Scientist: The target is dTTP/UTP pyrophosphatase from Saprospira: MSASIPLFFPEIEILLASKSPRRQQLLRDMGLRFQQIAQNVEEDYPPTLPLADIALFLAQKKARSVLHLLKKPEQLLLCSDTTVIDAKNSYEKPQSAEEAKAFLRALSGKTHEVRTAVCLWGQEKRYDIVGSSKVEFAELTDQQIEYYVSHFQPFDKAGGYAIQEWIGLIGIKGIQGSYFNIVGLPSQQLFAALCDYQTILDQKK

The starting nanobody, numbered sequentially, is: QVQLQESGGGLVQAGGSLRLSCAASGSIFDFFIMGWYRQAPGKQREFVAISFGEHPTSAGSVKGRFTISRDNAKNTVYLQMNSLEPEDTAVYYCNVKLARQRYWGQGTQVTVSA

Here is the predicted structure of the unmutated complex.
Amino acid sequence: MSASIPLFFPEIEILLASKSPRRQQLLRDMGLRFQQIAQNVEEDYPPTLPLADIALFLAQKKARSVLHLLKKPEQLLLCSDTTVIDAKNSYEKPQSAEEAKAFLRALSGKTHEVRTAVCLWGQEKRYDIVGSSKVEFAELTDQQIEYYVSHFQPFDKAGGYAIQEWIGLIGIKGIQGSYFNIVGLPSQQLFAALCDYQTILDQKK
Amino acid sequence: QVQLQESGGGLVQAGGSLRLSCAASGSIFDFFIMGWYRQAPGKQREFVAISFGEHPTSAGSVKGRFTISRDNAKNTVYLQMNSLEPEDTAVYYCNVKLARQRYWGQGTQVTVSA
């Protein structure tokens, strides 16, 4: 890590089990110390699981798979999953341009929910956090959808879009809840959990 | 596990029609994505059509001729193929994406004679 970030929890080491560049950048912008770790768990889930429960289920699955990497009281695993959902569907990461366009057509002119779960697990305490935000799309034209998909290739993003990209500038009418939750972390809730964990560490000194 | 079984393929003359069916086994409700792909001899497997929500999508080469539909009560997706051309000759594969996993059928042969 570059040395000029103001550290708020210098003794806490976050073990980040996420490949998401967006989550890494959010942690850096929060002034948090972290080390990226590998995890390779399959991201399948029971098809009967309620849509609202998918993100937490998968975050917990990821956390269990790397629990053995916790070695010290000051270490916290951070495992996360983000889902884009409405009443009937989960909009996973699209595997093709055709899927991405189909998702954006289905989200167009509607409000949907973004849920980001974080399992922040340490030796002293475990936190299961779920952030929920609502996103309202304007009606998107086929030309706008085609342009976005072809130029931004949103295949690593749930719902086939990223709010911080061009589609957010021209196509999102508003949000309810945290912007950062939509990007990839329930950042305020995460920070509150870190404050609580620091208090626990201080009490053991 | 999901198992997929295609049916409805066969031999047809150019200009004819076929209807493919794909039945999914297992306790599956409200499929997220169902679709059809095809592979002609010596070519790569290519997209034909997908059904997601209320917005079916077809490949440009089959637009207007092929229509995808689904019957969620029967866990079945259909591909109605009209105005068939010899270039449509291929093995047609059903595909389901469910709970972040993708499942493929064994395929059904469609042969269009001139």

Colleague: All structures and binding effects here are predictions, not measurements.

Scientist: Suppose the first step gives the binder F32→L in CDR1, with I50→N and F52→W in CDR2. Would it become a poorer binder?

Colleague: Yes, a much poorer one is predicted. Position 32 shifts from target L51 to N89, N50 gives up most of the packing against target E98 and E99, and W52 loses target N89. Binder K97 also loses its salt bridge to target E99. No single replacement can be blamed.

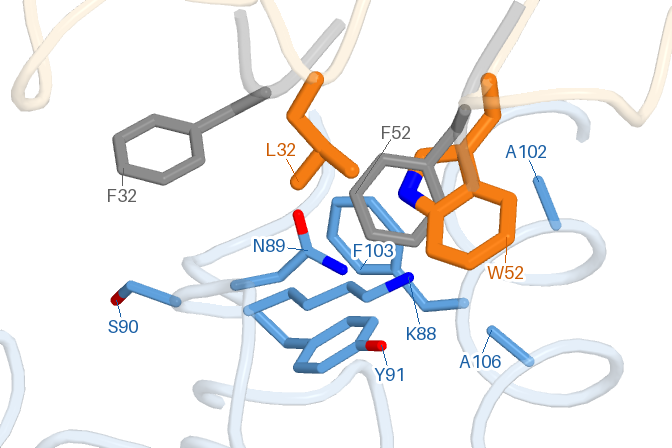
F52→W and F32→L near target N89, Y91 and F103, with old side chains gray, new ones orange and target residues blue. These views use one predicted model apiece and draw its polar contacts as dashes; the text follows the consensus of the predictions, so the two can differ.

Scientist: Is a variant with G53→A and T57→V in CDR2, plus K97→R in CDR3, going to bind worse?

Colleague: No, it is predicted to bind better, and becomes the baseline. A53 grazes target N89 and A106. V57 trades a hydrogen bond to target R105 for packing against the helix at E98 and A102. R97 keeps lysine's bonds to target E99 and the K93 backbone, and also lies against Q95 and E99. Added packing may explain the joint gain.

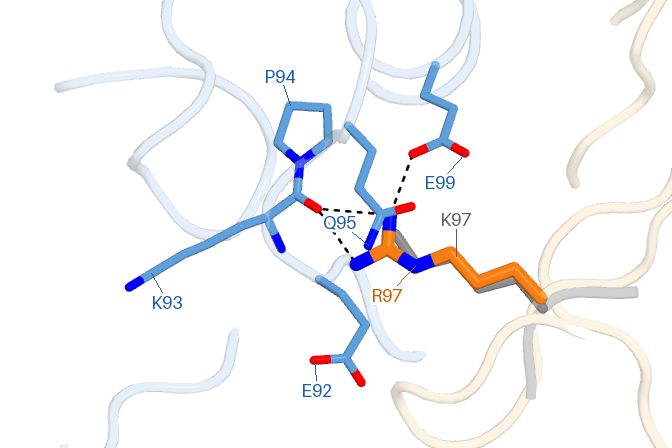
K97→R near target K93, Q95 and E99.

Scientist: Are F52→W and, in CDR3, R102→H likely to make the binder stickier?

Colleague: No, it is expected to be far less sticky. H102 still hydrogen-bonds to target Q95, but the shorter, mostly neutral histidine loses the salt bridge to E99. W52 again loses target N89, and neighbouring packing thins.

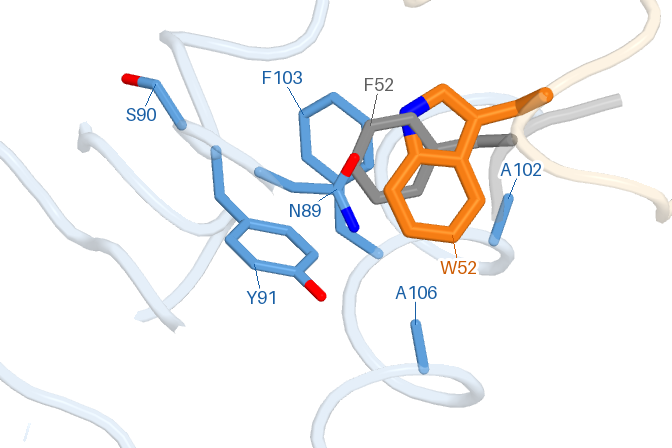
F52→W near target N89, Y91 and F103.

Scientist: Do I50→Y and, in CDR3, A99→W improve complementarity?

Colleague: No, predicted binding worsens greatly. In the baseline, I50 rests against target E98 and E99, and A99 against target Y45 and P47. Large rings may not fit there, but the variant cannot be placed reliably, so that is a guess.

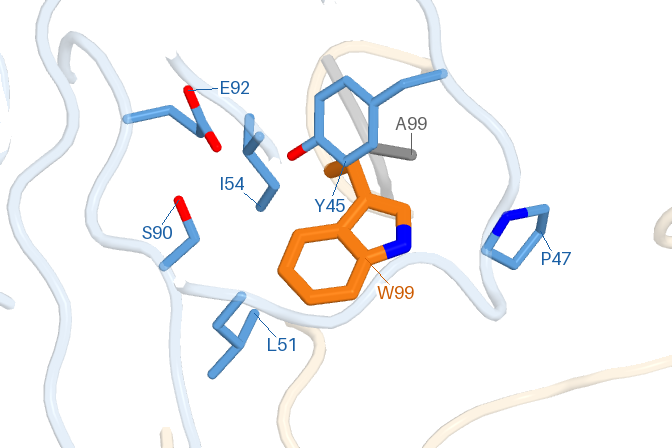
A99→W near target Y45 and P47.

Scientist: True or false: with R97→S and R100→K in CDR3, binding is less tight than the baseline's.

Colleague: True, it is computed to be less tight. Short S97 loses arginine's hold on target K93, Q95 and E99. K100 keeps its packing and the salt bridge to target D81, but not those to E43 and E92, though its backbone bonds to E92. Arginine's broad charged head probably spans this acidic cluster better.

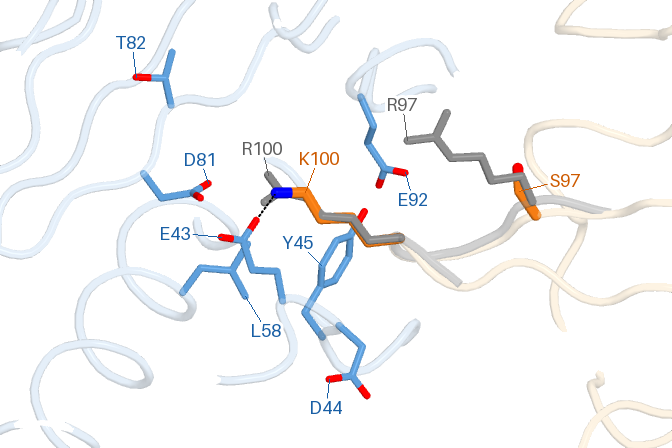
R100→K and R97→S near target E43, D81 and E92.

Scientist: Suppose V57→E, R100→E and Q101→W were present. Would this be a poorer binder?

Colleague: Yes, far poorer in the prediction. E100 forfeits arginine's salt bridges and puts negative charge beside target E43, the likeliest cause. E57 gains a salt bridge to target R105, and W101 adds a hydrogen bond to target D44 and contact with P47, but these apparently cannot compensate.

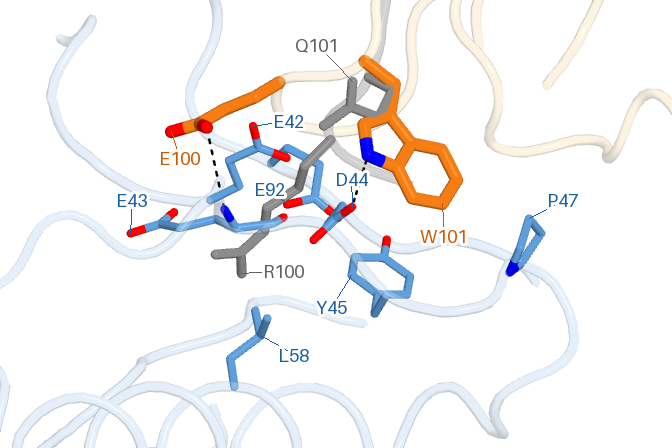
R100→E and Q101→W near target E43, D44 and P47.

Scientist: Is the variant with P56→G in CDR2 and R97→L going to bind worse?

Colleague: Yes, modelled binding is worse. The hydrogen bond from the binder's P56 backbone to target R105 disappears, perhaps because glycine loosens the loop. L97 touches target E92, but its hydrocarbon side chain cannot reproduce arginine's bonds to target K93 and E99.

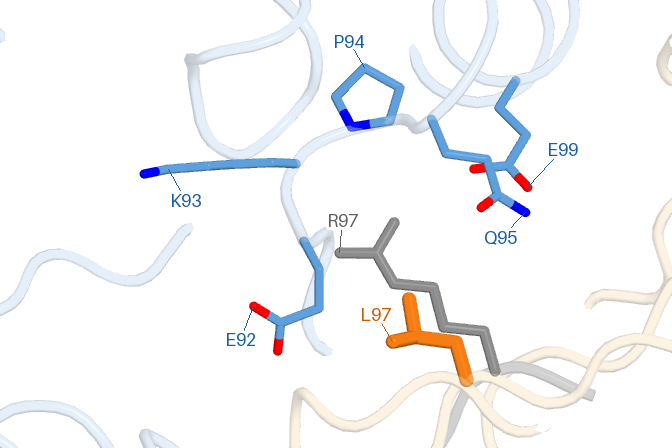
R97→L near target E92, K93 and E99.

Scientist: Are F32→E, R97→F and R100→L likely to make it stickier?

Colleague: No, far less sticky is the prediction. Baseline F32 touches target S90, while both arginines pair with target acids. No reliable arrangement emerges for the variant, but removing positive charges and adding a negative one plausibly suits this acidic surface poorly.

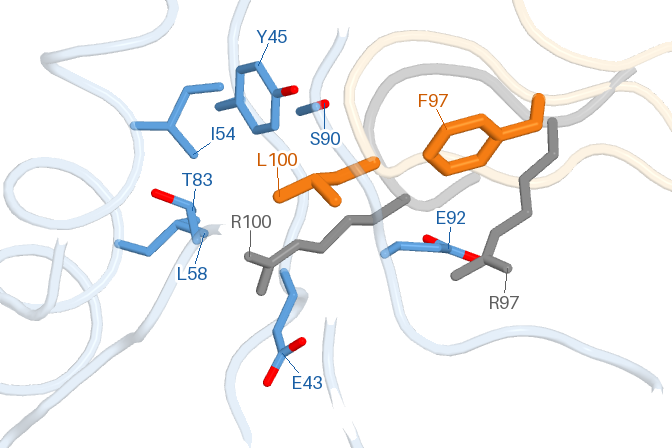
R100→L and R97→F near target E43, Y45 and E92.

Scientist: Do F32→M and, in CDR3, L98→T improve the fit?

Colleague: No, computed binding falls sharply. M32 loses target S90, and T98 leaves target P47 and only brushes E92. Binder F29 and F31 now meet target Y45, while binder R97 loses its bond to the target's K93 backbone. That suggests a wider rearrangement.

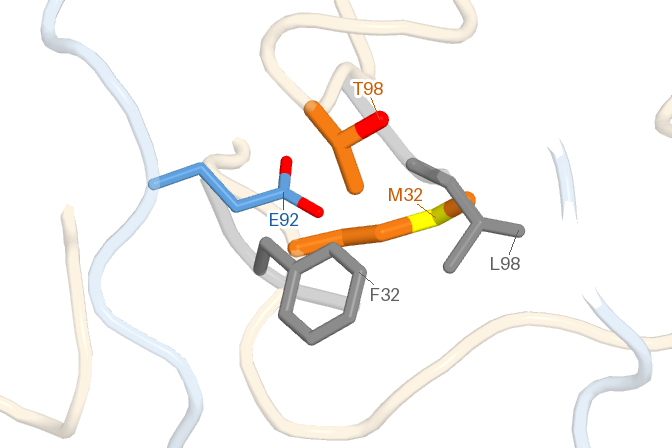
L98→T and F32→M near target E92, with the old binder laid onto the new pose.

Scientist: True or false: with F31→N in CDR1 and H55→V in CDR2, it binds less tightly than the baseline.

Colleague: False; it is predicted to bind more tightly, and both replacements carry forward. F31 has no lasting contact, whereas the smaller, polar N31 lightly touches target L51, K88, N89 and S90. V55 sits against target R105 and A106 just as histidine does. These modest differences do not clearly explain the gain.

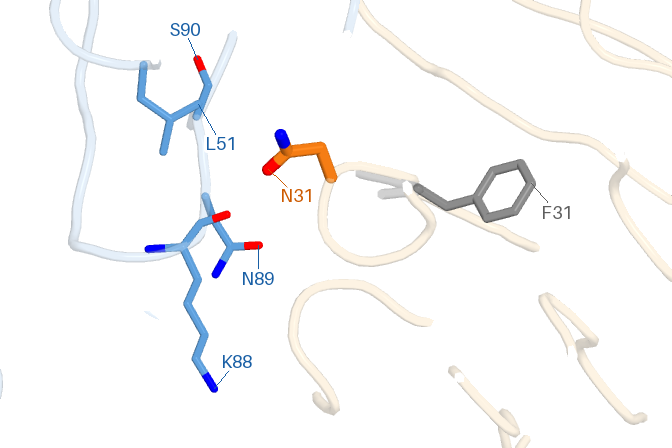
F31→N near target L51, K88, N89 and S90.

Scientist: Suppose the next step brings S27→L in CDR1, R100→G and R102→K. Would binding be poorer?

Colleague: Yes, it is expected to be poorer. Position 27 makes no stable contact either way. G100 bonds to target E92 through its backbone but lacks arginine's packing and salt bridges. K102 keeps target Q95 and loses the bridge to E99. New bonds, including a salt bridge from binder R97 to target E92, may cushion the loss.

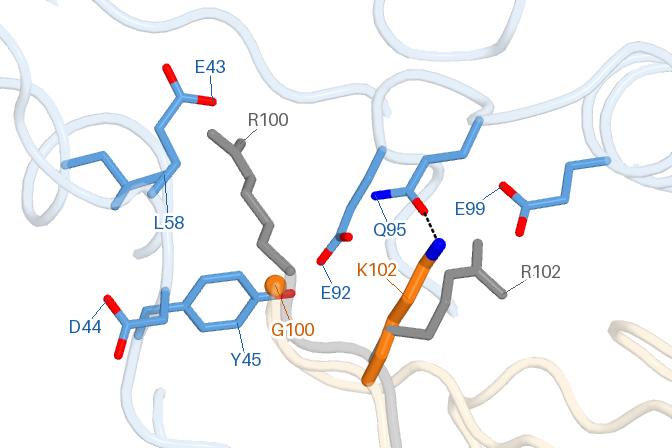
R100→G and R102→K near target E43, E92, Q95 and E99.

Scientist: Is the F32→A, L98→V variant going to bind worse?

Colleague: No, better by prediction, making it the new baseline. By now F32 has no persistent target contact, and neither does A32. V98 gives up leucine's contact with target P47, and binder F52 loses target A102. Smaller side chains might let the loops settle, but the contacts do not account for the improvement.

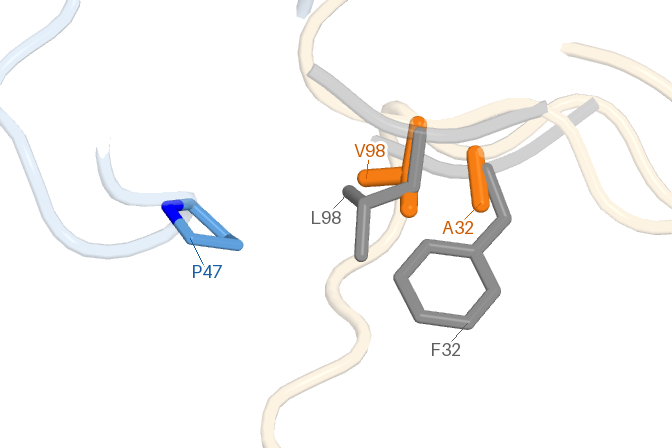
L98→V and F32→A near target P47.

Scientist: Are F29→G and D30→S in CDR1 likely to make it stickier?

Colleague: No, predicted binding is about unchanged, so the baseline stays. G29 loses a glancing contact with target P47, and S30 skims target K88 as well as N89. Both positions seem peripheral.

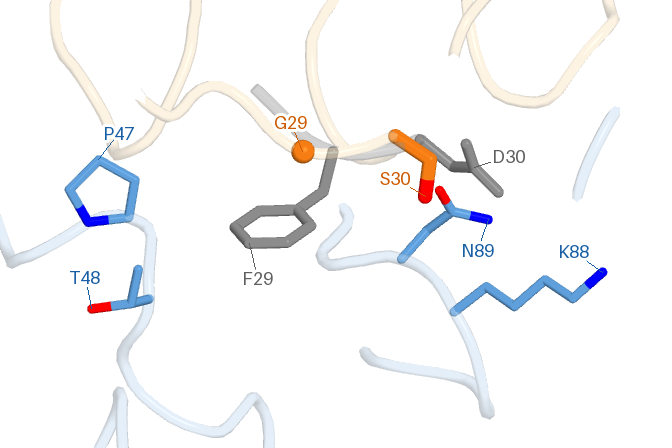
D30→S and F29→G near target P47, K88 and N89.

Scientist: Do D30→N, N31→W and F52→W improve complementarity?

Colleague: No, modelled binding is much worse. N30 still grazes target N89, W31 adds target Y45 and S90, and W52 adds target A102. However, binder P56 loses its backbone bond to target R105. The bulky rings may disturb the seating, though the contacts hardly explain so large a drop.

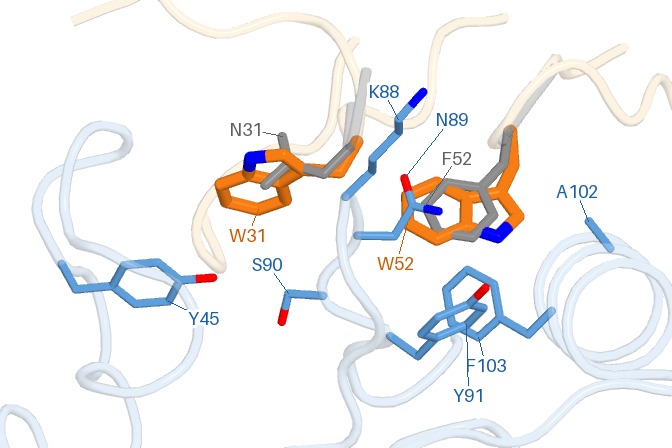
F52→W and N31→W near target Y45, N89, Y91 and F103.

Scientist: True or false: the V55→L, R102→N variant binds less tightly than the baseline.

Colleague: True, far less tightly in the prediction. L55 keeps valine's contacts with target R105 and A106. Neutral N102 still bonds to target Q95 but loses the E99 salt bridge, as histidine does, making that loss a likely contributor. Binder R97 also switches its hydrogen bond from target K93 to Q95.

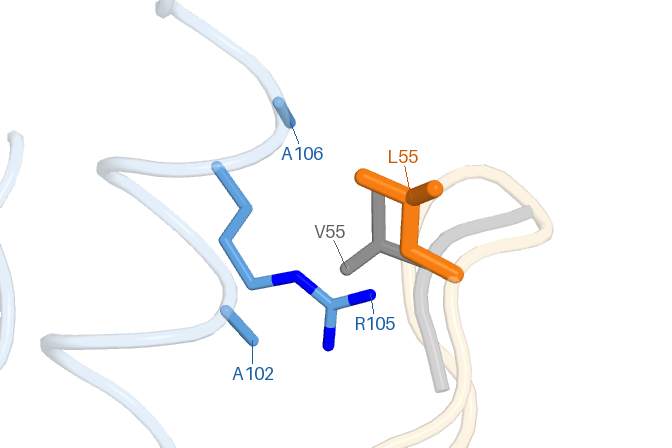
V55→L near target A102, R105 and A106.

Scientist: Suppose F29→G came with V57→I and S58→Y in CDR2. Would this be a poorer binder?

Colleague: No, it is predicted to be about as good, and the baseline stands. I57 extends valine's packing to target K101 and R105, while binder F52 loses target A106. Neither G29 nor Y58 holds a target contact, so small gains and losses may cancel.

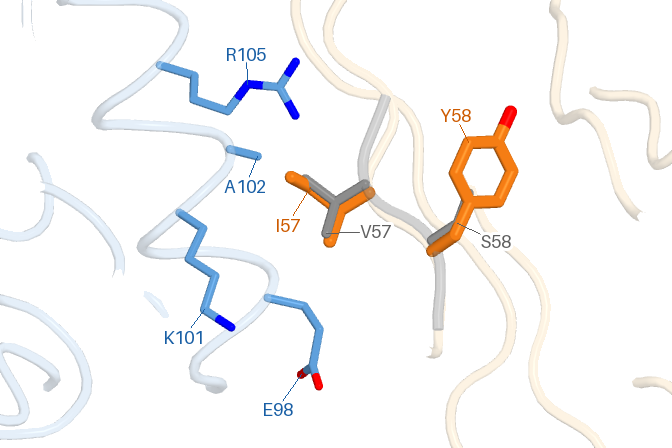
V57→I and S58→Y near target E98, K101, A102 and R105.

Scientist: Which design is best overall?

Colleague: The one carrying F31→N, F32→A, G53→A, H55→V, T57→V, K97→R and L98→V. It is predicted to bind far better than the start, with a confidently modelled interface: QVQLQESGGGLVQAGGSLRLSCAASGSIFDNAIMGWYRQAPGKQREFVAISFAEVPVSAGSVKGRFTISRDNAKNTVYLQMNSLEPEDTAVYYCNVRVARQRYWGQGTQVTVSA

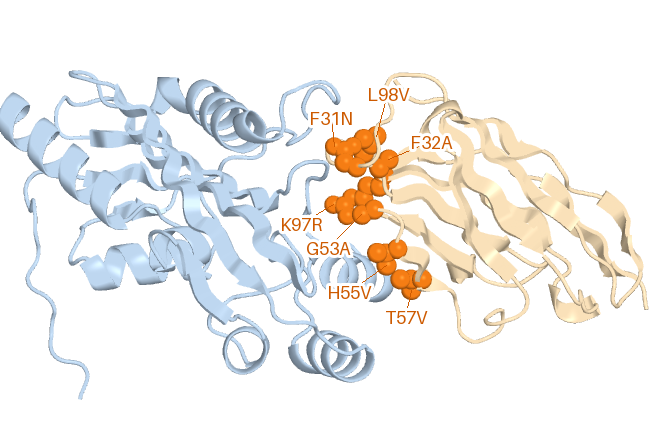
The final complex, with the target pale blue, the binder pale orange and side chains that differ from the start as orange spheres.

Scientist: What does this target want from a binder?

Colleague: The predictions favor CDR3 arginines facing its acids. Binder R100 pairs with target E43, D81 and E92, while binder R97 and R102 share target E99 and bond to the K93 backbone and Q95, respectively.

They also favor nonpolar packing along the target helix from E98 to A106, supplied by binder I33, F47, I50, F52, V55 and V57, with P56 offering a backbone bond. Isoleucine appears tolerated at binder position 57, and the best design has smaller residues at 31, 32 and 98, with A99 kept against target Y45 and P47.

They disfavor giving up those arginines, even for lysine, as well as tryptophan at 52 and large rings at 50 and 99 together. Because every step combines replacements, each single-position preference remains an inference.